Student: The target is the antitoxin VbhA domain-containing protein from the Rhizobium/Agrobacterium group.

Target sequence: MSTDPETRRSIAQRALDRSITRGIPLKDDEAFMALLEQWIAGEIPMRVMRERYFSAVAQRIRDIADR

Starting nanobody: EVQLVESGGGLVQPGGSLRLSCAASGRTISNDILAWYRQAPGKGRELVAGINDDGNTFYADSVKGRFTISRDNAKNTLYLQMNSLRPEDTAVYYCVAMSLDVDYSSPDYTKFAFYWGQGTLVTVSS

The predicted pose of the binder on its target:
């Protein structure tokens, strides 16, 4: 059921490559990349990654608005 | 294969309203994080509003109280209701679906992608 880190990294690399093609450079998003590495390592499940990334994006918007 | 098609843009007077739609095909977007971005002439893309799969929302301060993001999962569609429009809201508006899930039964193992629409132009001018 679960996959090893090598398989997860392959999945992640394909997704990162697709994001560049579609004009979304996820590789440059520090919050996304940090969470992605945790998922690759098996430290968090994908559901937790989604939740934390949404929170990070929401906080980024609030920080921009406060300037 | 996966397509997001925005509609509802147009020319509108200041103070007016528009409702943007983003219809998705090729995947069910009910579990995605969805967002609207906009890009004004000569500027970078700006995140306008977002909604997660639990229905929690966020808005840029410049649109808060005037814009409402929503989704209709039965229609596989994302909406942006824009009220009290101002000239500075003039931009191309893009919808984005962020699939952050892994499906081991899929040929690519992946719902792990961002999808963009091609955009719809909103012009707010007298």
């Amino acid at each position: 059921m679960s996959t090893d880190p090598e398989t997860r990294r392959s999945i992640a690399q394909r997704a990162l490559d697709r994001s560049i093609t579609r004009g979304i450079p996820l590789k440059d998003d520090e919050a996304f990349m940090a969470l992605l590495e945790q998922w690759i390592a098996g430290e968090i499940p994908m559901r937790v990654m989604r939740e934390r990334y949404f929170s990070a994006v929401a906080q980024r918007i609030r920080d921009i608005a406060d300037r | 294969e996966v397509q997001l098609v925005e509609s509802g843009g147009g020319l509108v007077q200041p103070g007016g309203s528009l409702r943007l739609s983003c219809a998705a095909s090729g995947r069910t977007i009910s579990n995605d994080i969805l967002a609207w971005y906009r890009q004004a002439p000569g500027k970078g893309r700006e995140l306008v509003a977002g909604i997660n799969d639990d229905g929690n929302t966020f808005y840029a301060d410049s649109v808060k109280g005037r814009f409402t993001i929503s989704r209709d999962n039965a229609k596989n569609t994302l909406y942006l209701q824009m009220n009290s429009l101002r000239p500075e809201d003039t931009a191309v508006y893009y919808c984005v679906a962020m699939s952050l899930d892994v499906d081991y039964s899929s040929p690519d193992y992946t719902k792990f992608a961002f999808y963009w629409g091609q955009g719809t132009l909103v012009t707010v001018s007298s």

Tutor: All structures and mutation effects here come from computational predictions rather than measurements.

Student: Numbering sequentially along each chain, what does A113→D in the binder's CDR3 do?

Tutor: The modelled interaction stays about the same, so the starting design remains the incumbent, our best so far. A methyl side chain becomes acidic, but neither version has a reliable position on the target from which to read contacts.

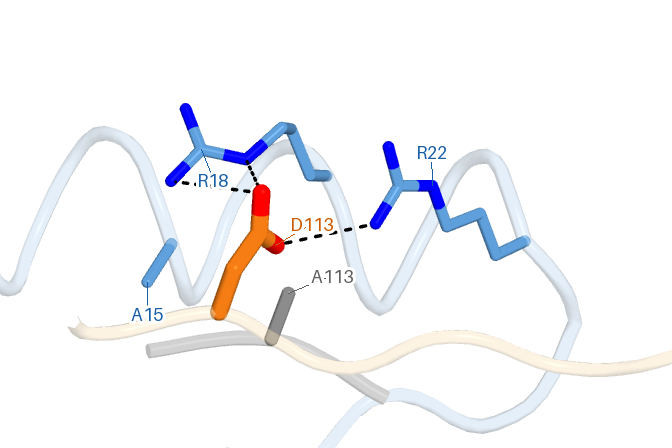
Binder mutation A113→D is shown with target A15, R18 and R22, with the old side chain gray, the new one orange and target residues blue. In every panel, a dashed line is a polar contact in that particular model; the description keeps to bonds found in a majority of the models.

Student: What about N56→W/F112→G, in CDR2 and CDR3?

Tutor: That is a predicted loss. One loop gains a bulky ring while the other loses one and may become more flexible. With the binding geometry uncertain, I cannot say which matters.

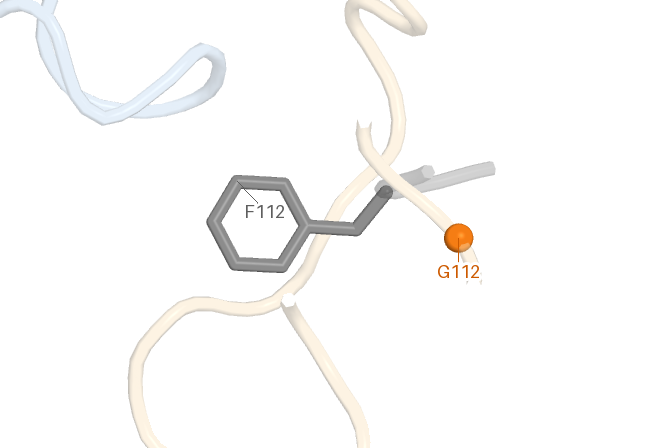
Binder mutation F112→G is shown with the old binder laid onto the new pose and no target residue near enough to draw.

Student: And L100→V/Y104→F, both in CDR3?

Tutor: The modelled interaction gets weaker. These are conservative changes, shortening a hydrophobic side chain and removing a hydroxyl, and there are no dependable contacts to explain the result.

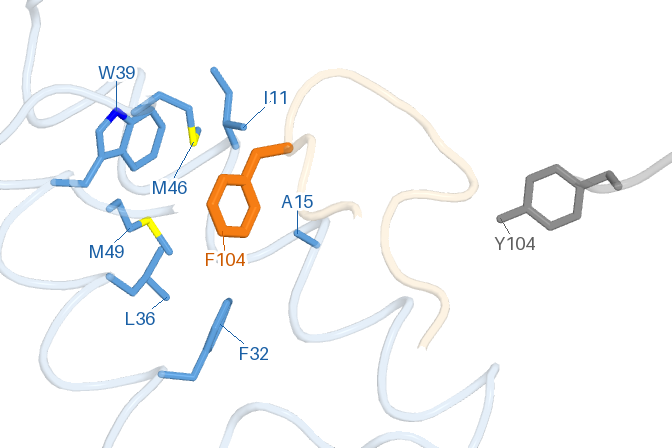
Binder mutation Y104→F appears among target residues including F32, W39 and M46, with the old binder laid onto the new pose.

Student: How does L100→D/D101→P/Y104→T/Y109→F fare in the same loop?

Tutor: It gives a predicted loss. A negative charge shifts along the loop, proline restricts the backbone, and the tyrosines lose a ring and a hydroxyl respectively. No convincing complex emerges.

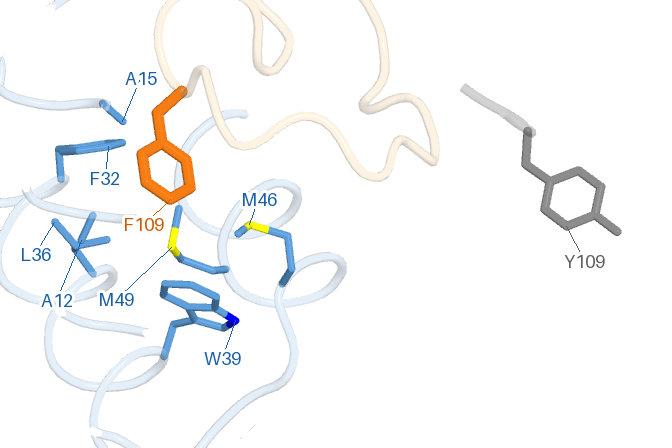
Binder mutation Y109→F appears near target residues including A15, L36 and W39, with the old binder superposed on the new pose.

Student: What happens with I33→W/A113→Q?

Tutor: The modelled interaction weakens. Both side chains grow, one in CDR1 and one in CDR3, but the placement is too uncertain to blame crowding.

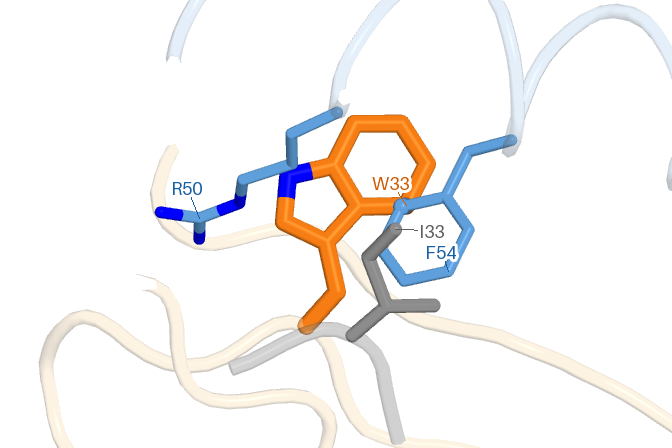
Binder mutation I33→W is shown with target R50 and F54.

Student: Next is F58→V/L100→E/F112→I.

Tutor: This round brings a predicted loss. CDR2 and CDR3 each trade an aromatic ring for a branched side chain, and binder position 100 becomes acidic. Losing hydrophobic surface may hurt, though no reliable contacts confirm it.

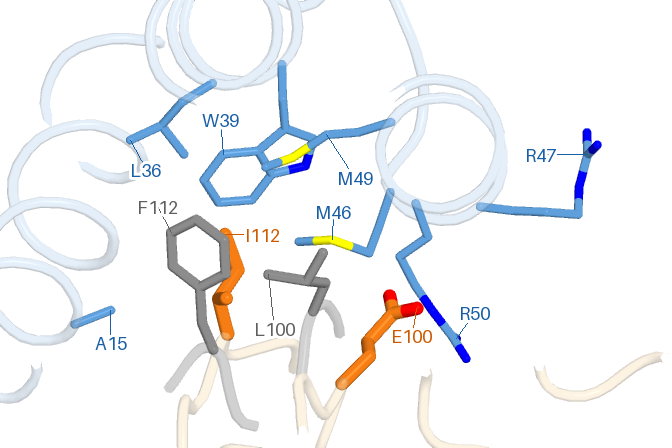
Binder mutations F112→I/L100→E appear with target residues including A15, W39, M46 and R50.

Student: What does L100→G/F112→Y do?

Tutor: It makes the modelled interaction weaker. Glycine removes the leucine side chain, while tyrosine keeps the ring and adds a polar tip. Where either sits against the target is unresolved.

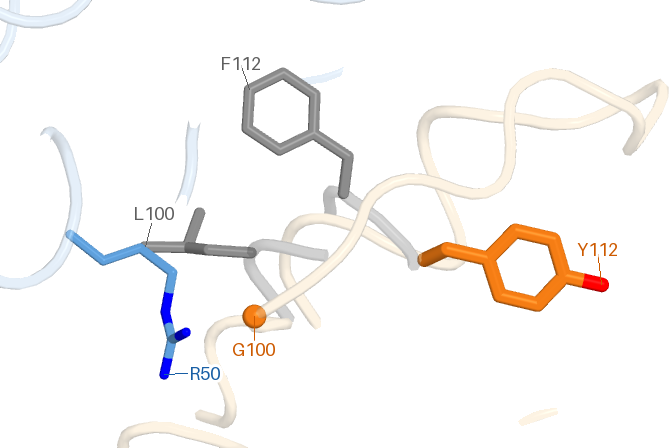
Binder mutations F112→Y/L100→G are shown with target R50, with the old binder laid onto the new pose.

Student: And D101→R/T110→S?

Tutor: The result is a predicted loss. CDR3 has a charge reversed and a methyl group removed, with no trustworthy geometry to show why that costs anything.

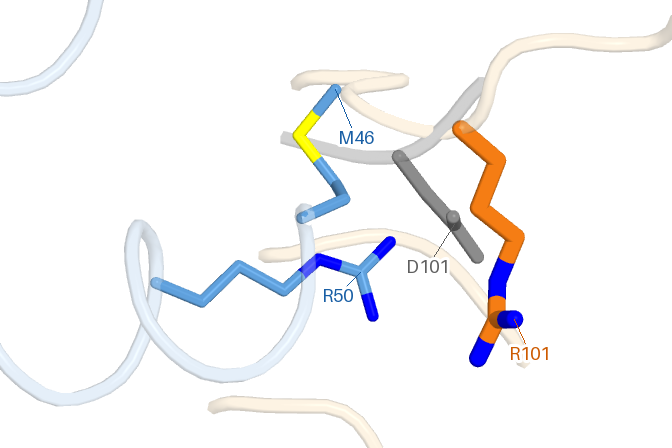
Binder mutation D101→R is shown with target M46 and R50.

Student: How about N52→S/F58→Y, confined to CDR2?

Tutor: Here too the modelled interaction gets weaker. A shorter polar side chain and an added ring hydroxyl leave the binder without a settled position.

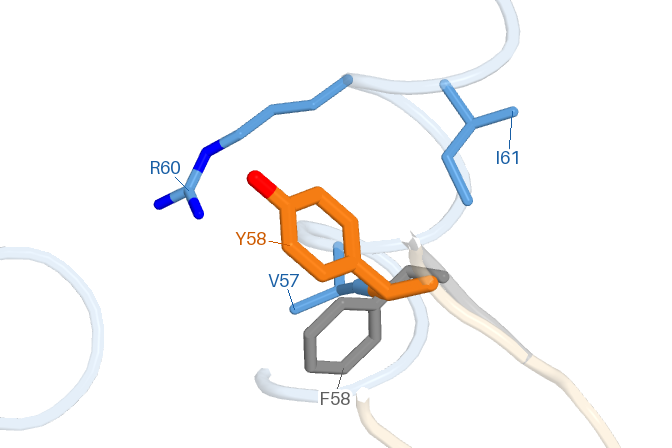
Binder mutation F58→Y appears with target V57, R60 and I61, with the old binder superposed on the new pose.

Student: What comes of F58→I/Y59→F/F112→E/Y115→V?

Tutor: A predicted loss follows. Three aromatic rings and another tyrosine's hydroxyl disappear across CDR2 and CDR3, and an acid arrives. Their effects cannot be separated, and the contacts remain unknown.

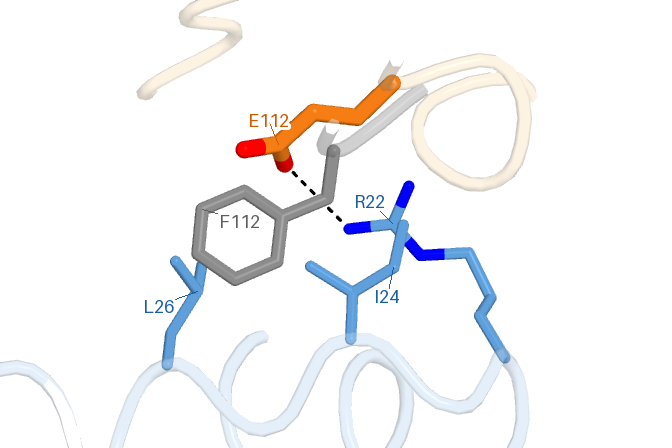
Binder mutation F112→E appears with target R22, I24 and L26, with the old binder laid onto the new pose.

Student: And M98→I/L100→Q/F114→V, in CDR3?

Tutor: The modelled interaction is weaker, so the start is still the incumbent. Two side chains now branch close to the backbone and a third turns polar, but no reliable complex explains the outcome.

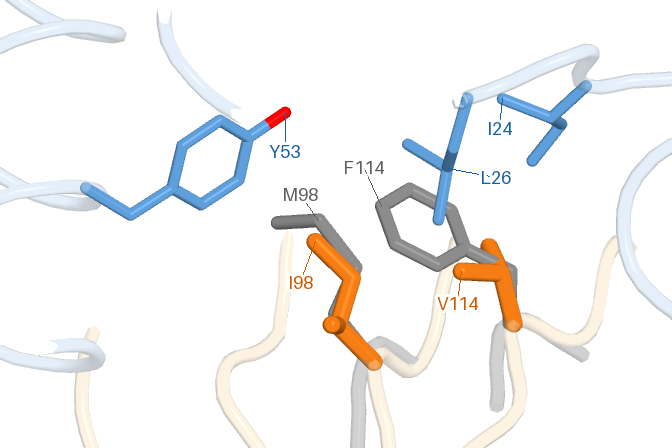
Binder mutations F114→V/M98→I are shown with target I24, L26 and Y53.

Student: What about L100→F?

Tutor: That gives a large predicted gain and becomes the incumbent. The leucine version has no dependable placement, whereas binder F100 nestles against the target's helical residues F32, M46, M49, R50 and Y53. A flat hydrophobic ring suits methionines, other rings and the stem of an arginine. This mutation stands alone, so it earns the credit, probably by filling that patch better than leucine.

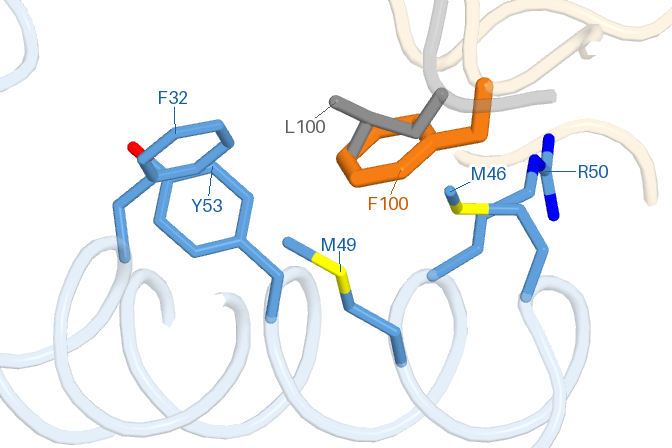
Binder mutation L100→F is shown with target F32, M46, M49, R50 and Y53.

Student: With binder F100 in place, how does A113→D fare?

Tutor: It is a predicted loss and is dropped. The alanine rests against target R18. Aspartate keeps that contact and adds salt bridges to target R18 and R22, which looks favorable, so the contacts do not explain the result.

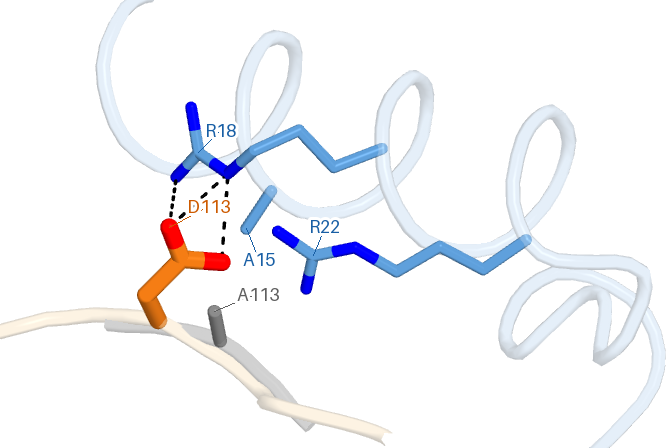
Binder mutation A113→D is shown beside target A15, R18 and R22.

Student: What does D32→N/T110→K do?

Tutor: The modelled interaction gets stronger, and both mutations are carried forward. In CDR1, binder D32 grazes target R50, while N32 has no lasting contact. In CDR3, threonine and lysine alike only brush target R18. The binder becomes more positive, but these slight contacts offer little explanation.

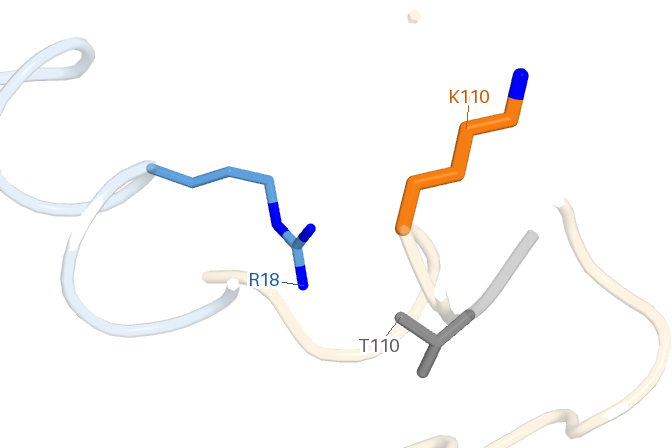
Binder mutation T110→K is shown with target R18.

Student: And the reversal N32→D by itself?

Tutor: The modelled interaction weakens, so binder N32 stays. Neither residue holds a contact with the target, yet things shift elsewhere. Binder D108 loses a salt bridge to target R14 and a backbone hydrogen bond to target R18, and binder Y115 leaves target R22. Meanwhile binder R45 hydrogen-bonds to that arginine's backbone, and binder W116 settles against it. Asparagine is favored in this background, perhaps through an indirect effect on how the loops sit.

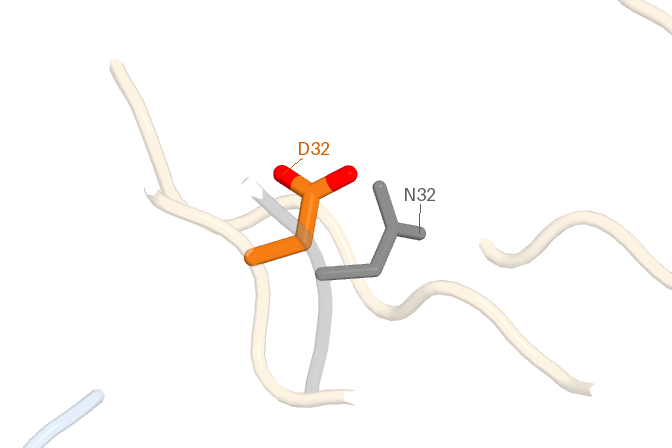
Binder mutation N32→D is shown with no target residue close enough to draw.

Student: What happens with N32→D/K111→P/A113→D/F114→K?

Tutor: Together they yield a predicted gain and a new incumbent. Binder position 32 still makes no steady contact. Where binder K111 has no regular partner, P111 lies against target I11 and has a backbone hydrogen bond to target R18. Binder D113 replaces alanine's glancing contacts with packing on target R18 and salt bridges to R18 and R22.

Binder F114 gives up its packing on target L26, F32 and Y53, and the lysine only skims target R22, I24 and L26. Elsewhere, binder M98 picks up target L26 and F32, and binder K110 leans on target R18. Binder F100 loses target F32, and binder V102 loses target I11 and W39.

Two of these mutations give predicted losses alone on recent incumbents. Proline may shape the loop so that the salt bridges pay off, but nothing isolates its role.

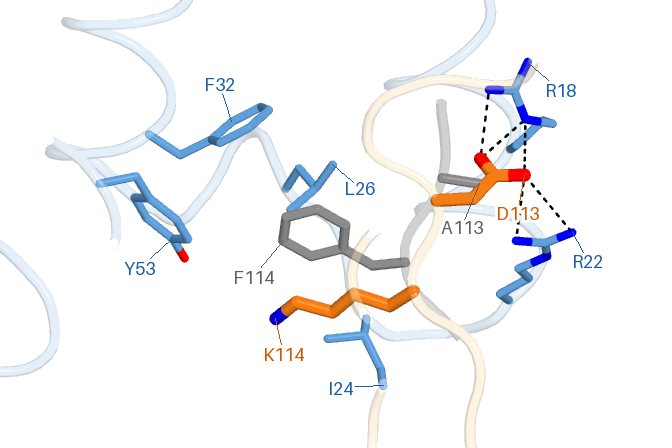
Binder mutations F114→K/A113→D are shown with target R18, R22, I24, L26, F32 and Y53.

Student: Next is F100→N/K110→N/D113→R.

Tutor: The modelled interaction gets far weaker, and the incumbent stands. The variant no longer has a reliable placement. Binder position 100 loses the ring that meets target M46, M49, R50 and Y53, and position 110 loses the long chain lying on target R18. Position 113 turns positive where an acid pairs with target R18 and R22. Lost packing and charge repulsion are both plausible causes.

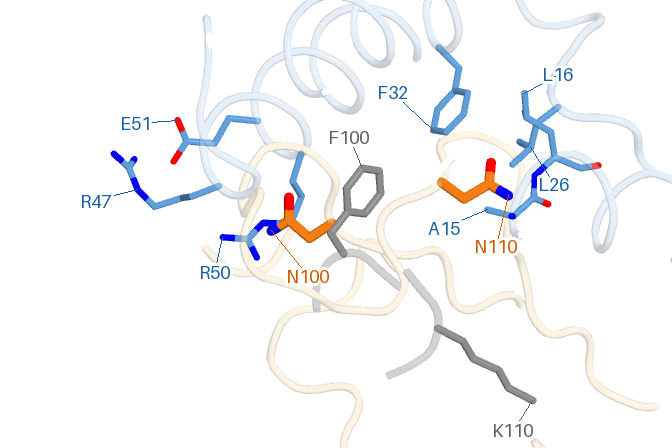
Binder mutations F100→N/K110→N appear with target residues including A15, F32 and R50, with the variant laid onto the earlier design's pose.

Student: How does N56→S/D101→N/K114→F do?

Tutor: It brings a predicted gain, and all three are kept. Both before and after, binder position 56 only brushes target F54, and binder position 101 does the same with target M46. The restored F114 replaces lysine's faint contacts with packing on target I24, L26, F32 and Y53, plus a backbone hydrogen bond to target R22.

Binder N52 also gains a hydrogen bond to target R50, binder F100 regains target F32, and binder V102 meets target R47. Binder D53 stops packing against target R50, and binder M98 leaves target L26 and F32. Returning a ring to a hydrophobic patch is the likeliest explanation, though the other two mutations may contribute.

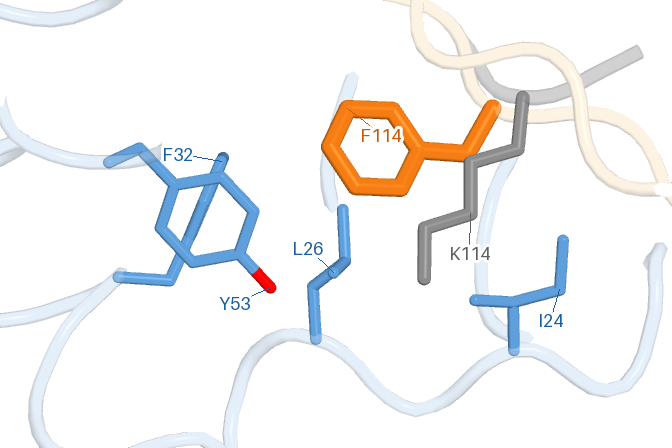
Binder mutation K114→F is shown with target I24, L26, F32 and Y53.

Student: And D53→E/F100→W/Y109→I/Y115→G?

Tutor: That is a large predicted loss, so none is kept. The binder's position becomes uncertain again. In the incumbent, binder D53 forms a salt bridge with target R50, binder Y109 rests on target M1 and W39, and binder Y115 on target R22. Lengthening the acid and removing those rings could disturb all three. Tryptophan may also be too large for the patch that binder F100 fills, but the blame cannot be divided.

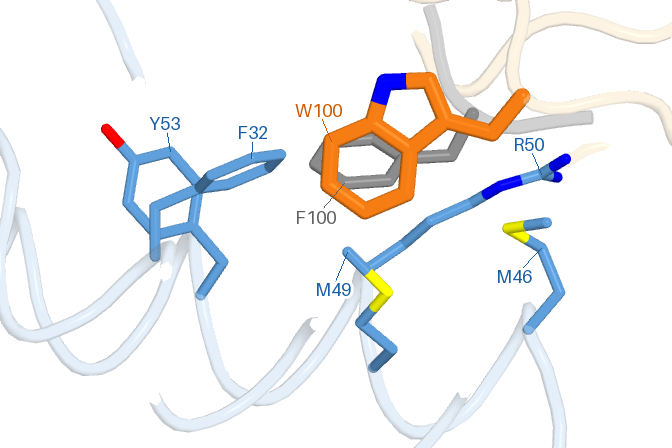
Binder mutation F100→W is shown with target F32, M46, M49, R50 and Y53.

Student: Which design is best overall?

Tutor: The incumbent carrying N56→S/L100→F/D101→N/T110→K/K111→P/A113→D, a large predicted gain over the start. Binder D32 and F114 are back to their starting identities.

Its sequence is: EVQLVESGGGLVQPGGSLRLSCAASGRTISNDILAWYRQAPGKGRELVAGINDDGSTFYADSVKGRFTISRDNAKNTLYLQMNSLRPEDTAVYYCVAMSFNVDYSSPDYKPFDFYWGQGTLVTVSS

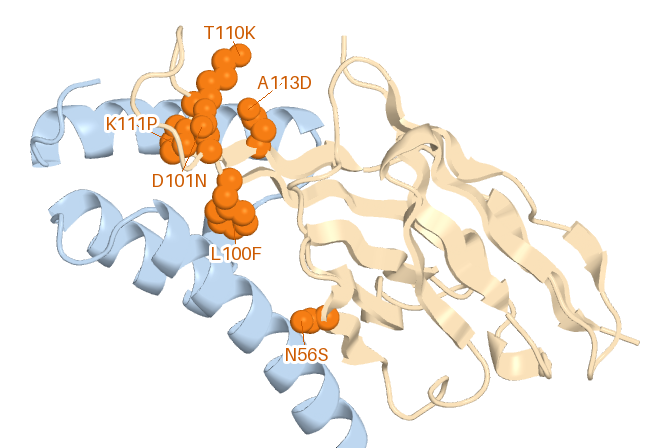
The whole final complex is shown with the target pale blue, the binder pale orange and side chains that differ from the start as orange spheres.

Student: So what does this target want from a binder?

Tutor: The predictions favor an aromatic CDR3, most clearly phenylalanine at position 100 against target F32, M46, M49, R50 and Y53. Binder F114 covers the adjoining patch around target I24 and L26, and binder F112 reaches target A15, L16 and L36. Binder Y104, Y109 and P111 gather around target W39. Outside CDR3, binder I33 and F58 offer hydrophobic surface to target F54, with F58 extending along the helix to target I61.

Around that core, the best model pairs binder D113 with target R18 and R22, and binder D53 with target R50, while binder N52 hydrogen-bonds to target R50 and E51. These roles rest mainly on contacts, and D113 alone gives no predicted gain, so a salt bridge needs judging in context.

The predictions disfavor variants that put small, polar or larger residues at binder position 100, replace binder F112, strip several rings at once, or put arginine at binder position 113. Those warnings all come from combined mutations, so the firmest preference remains phenylalanine at 100.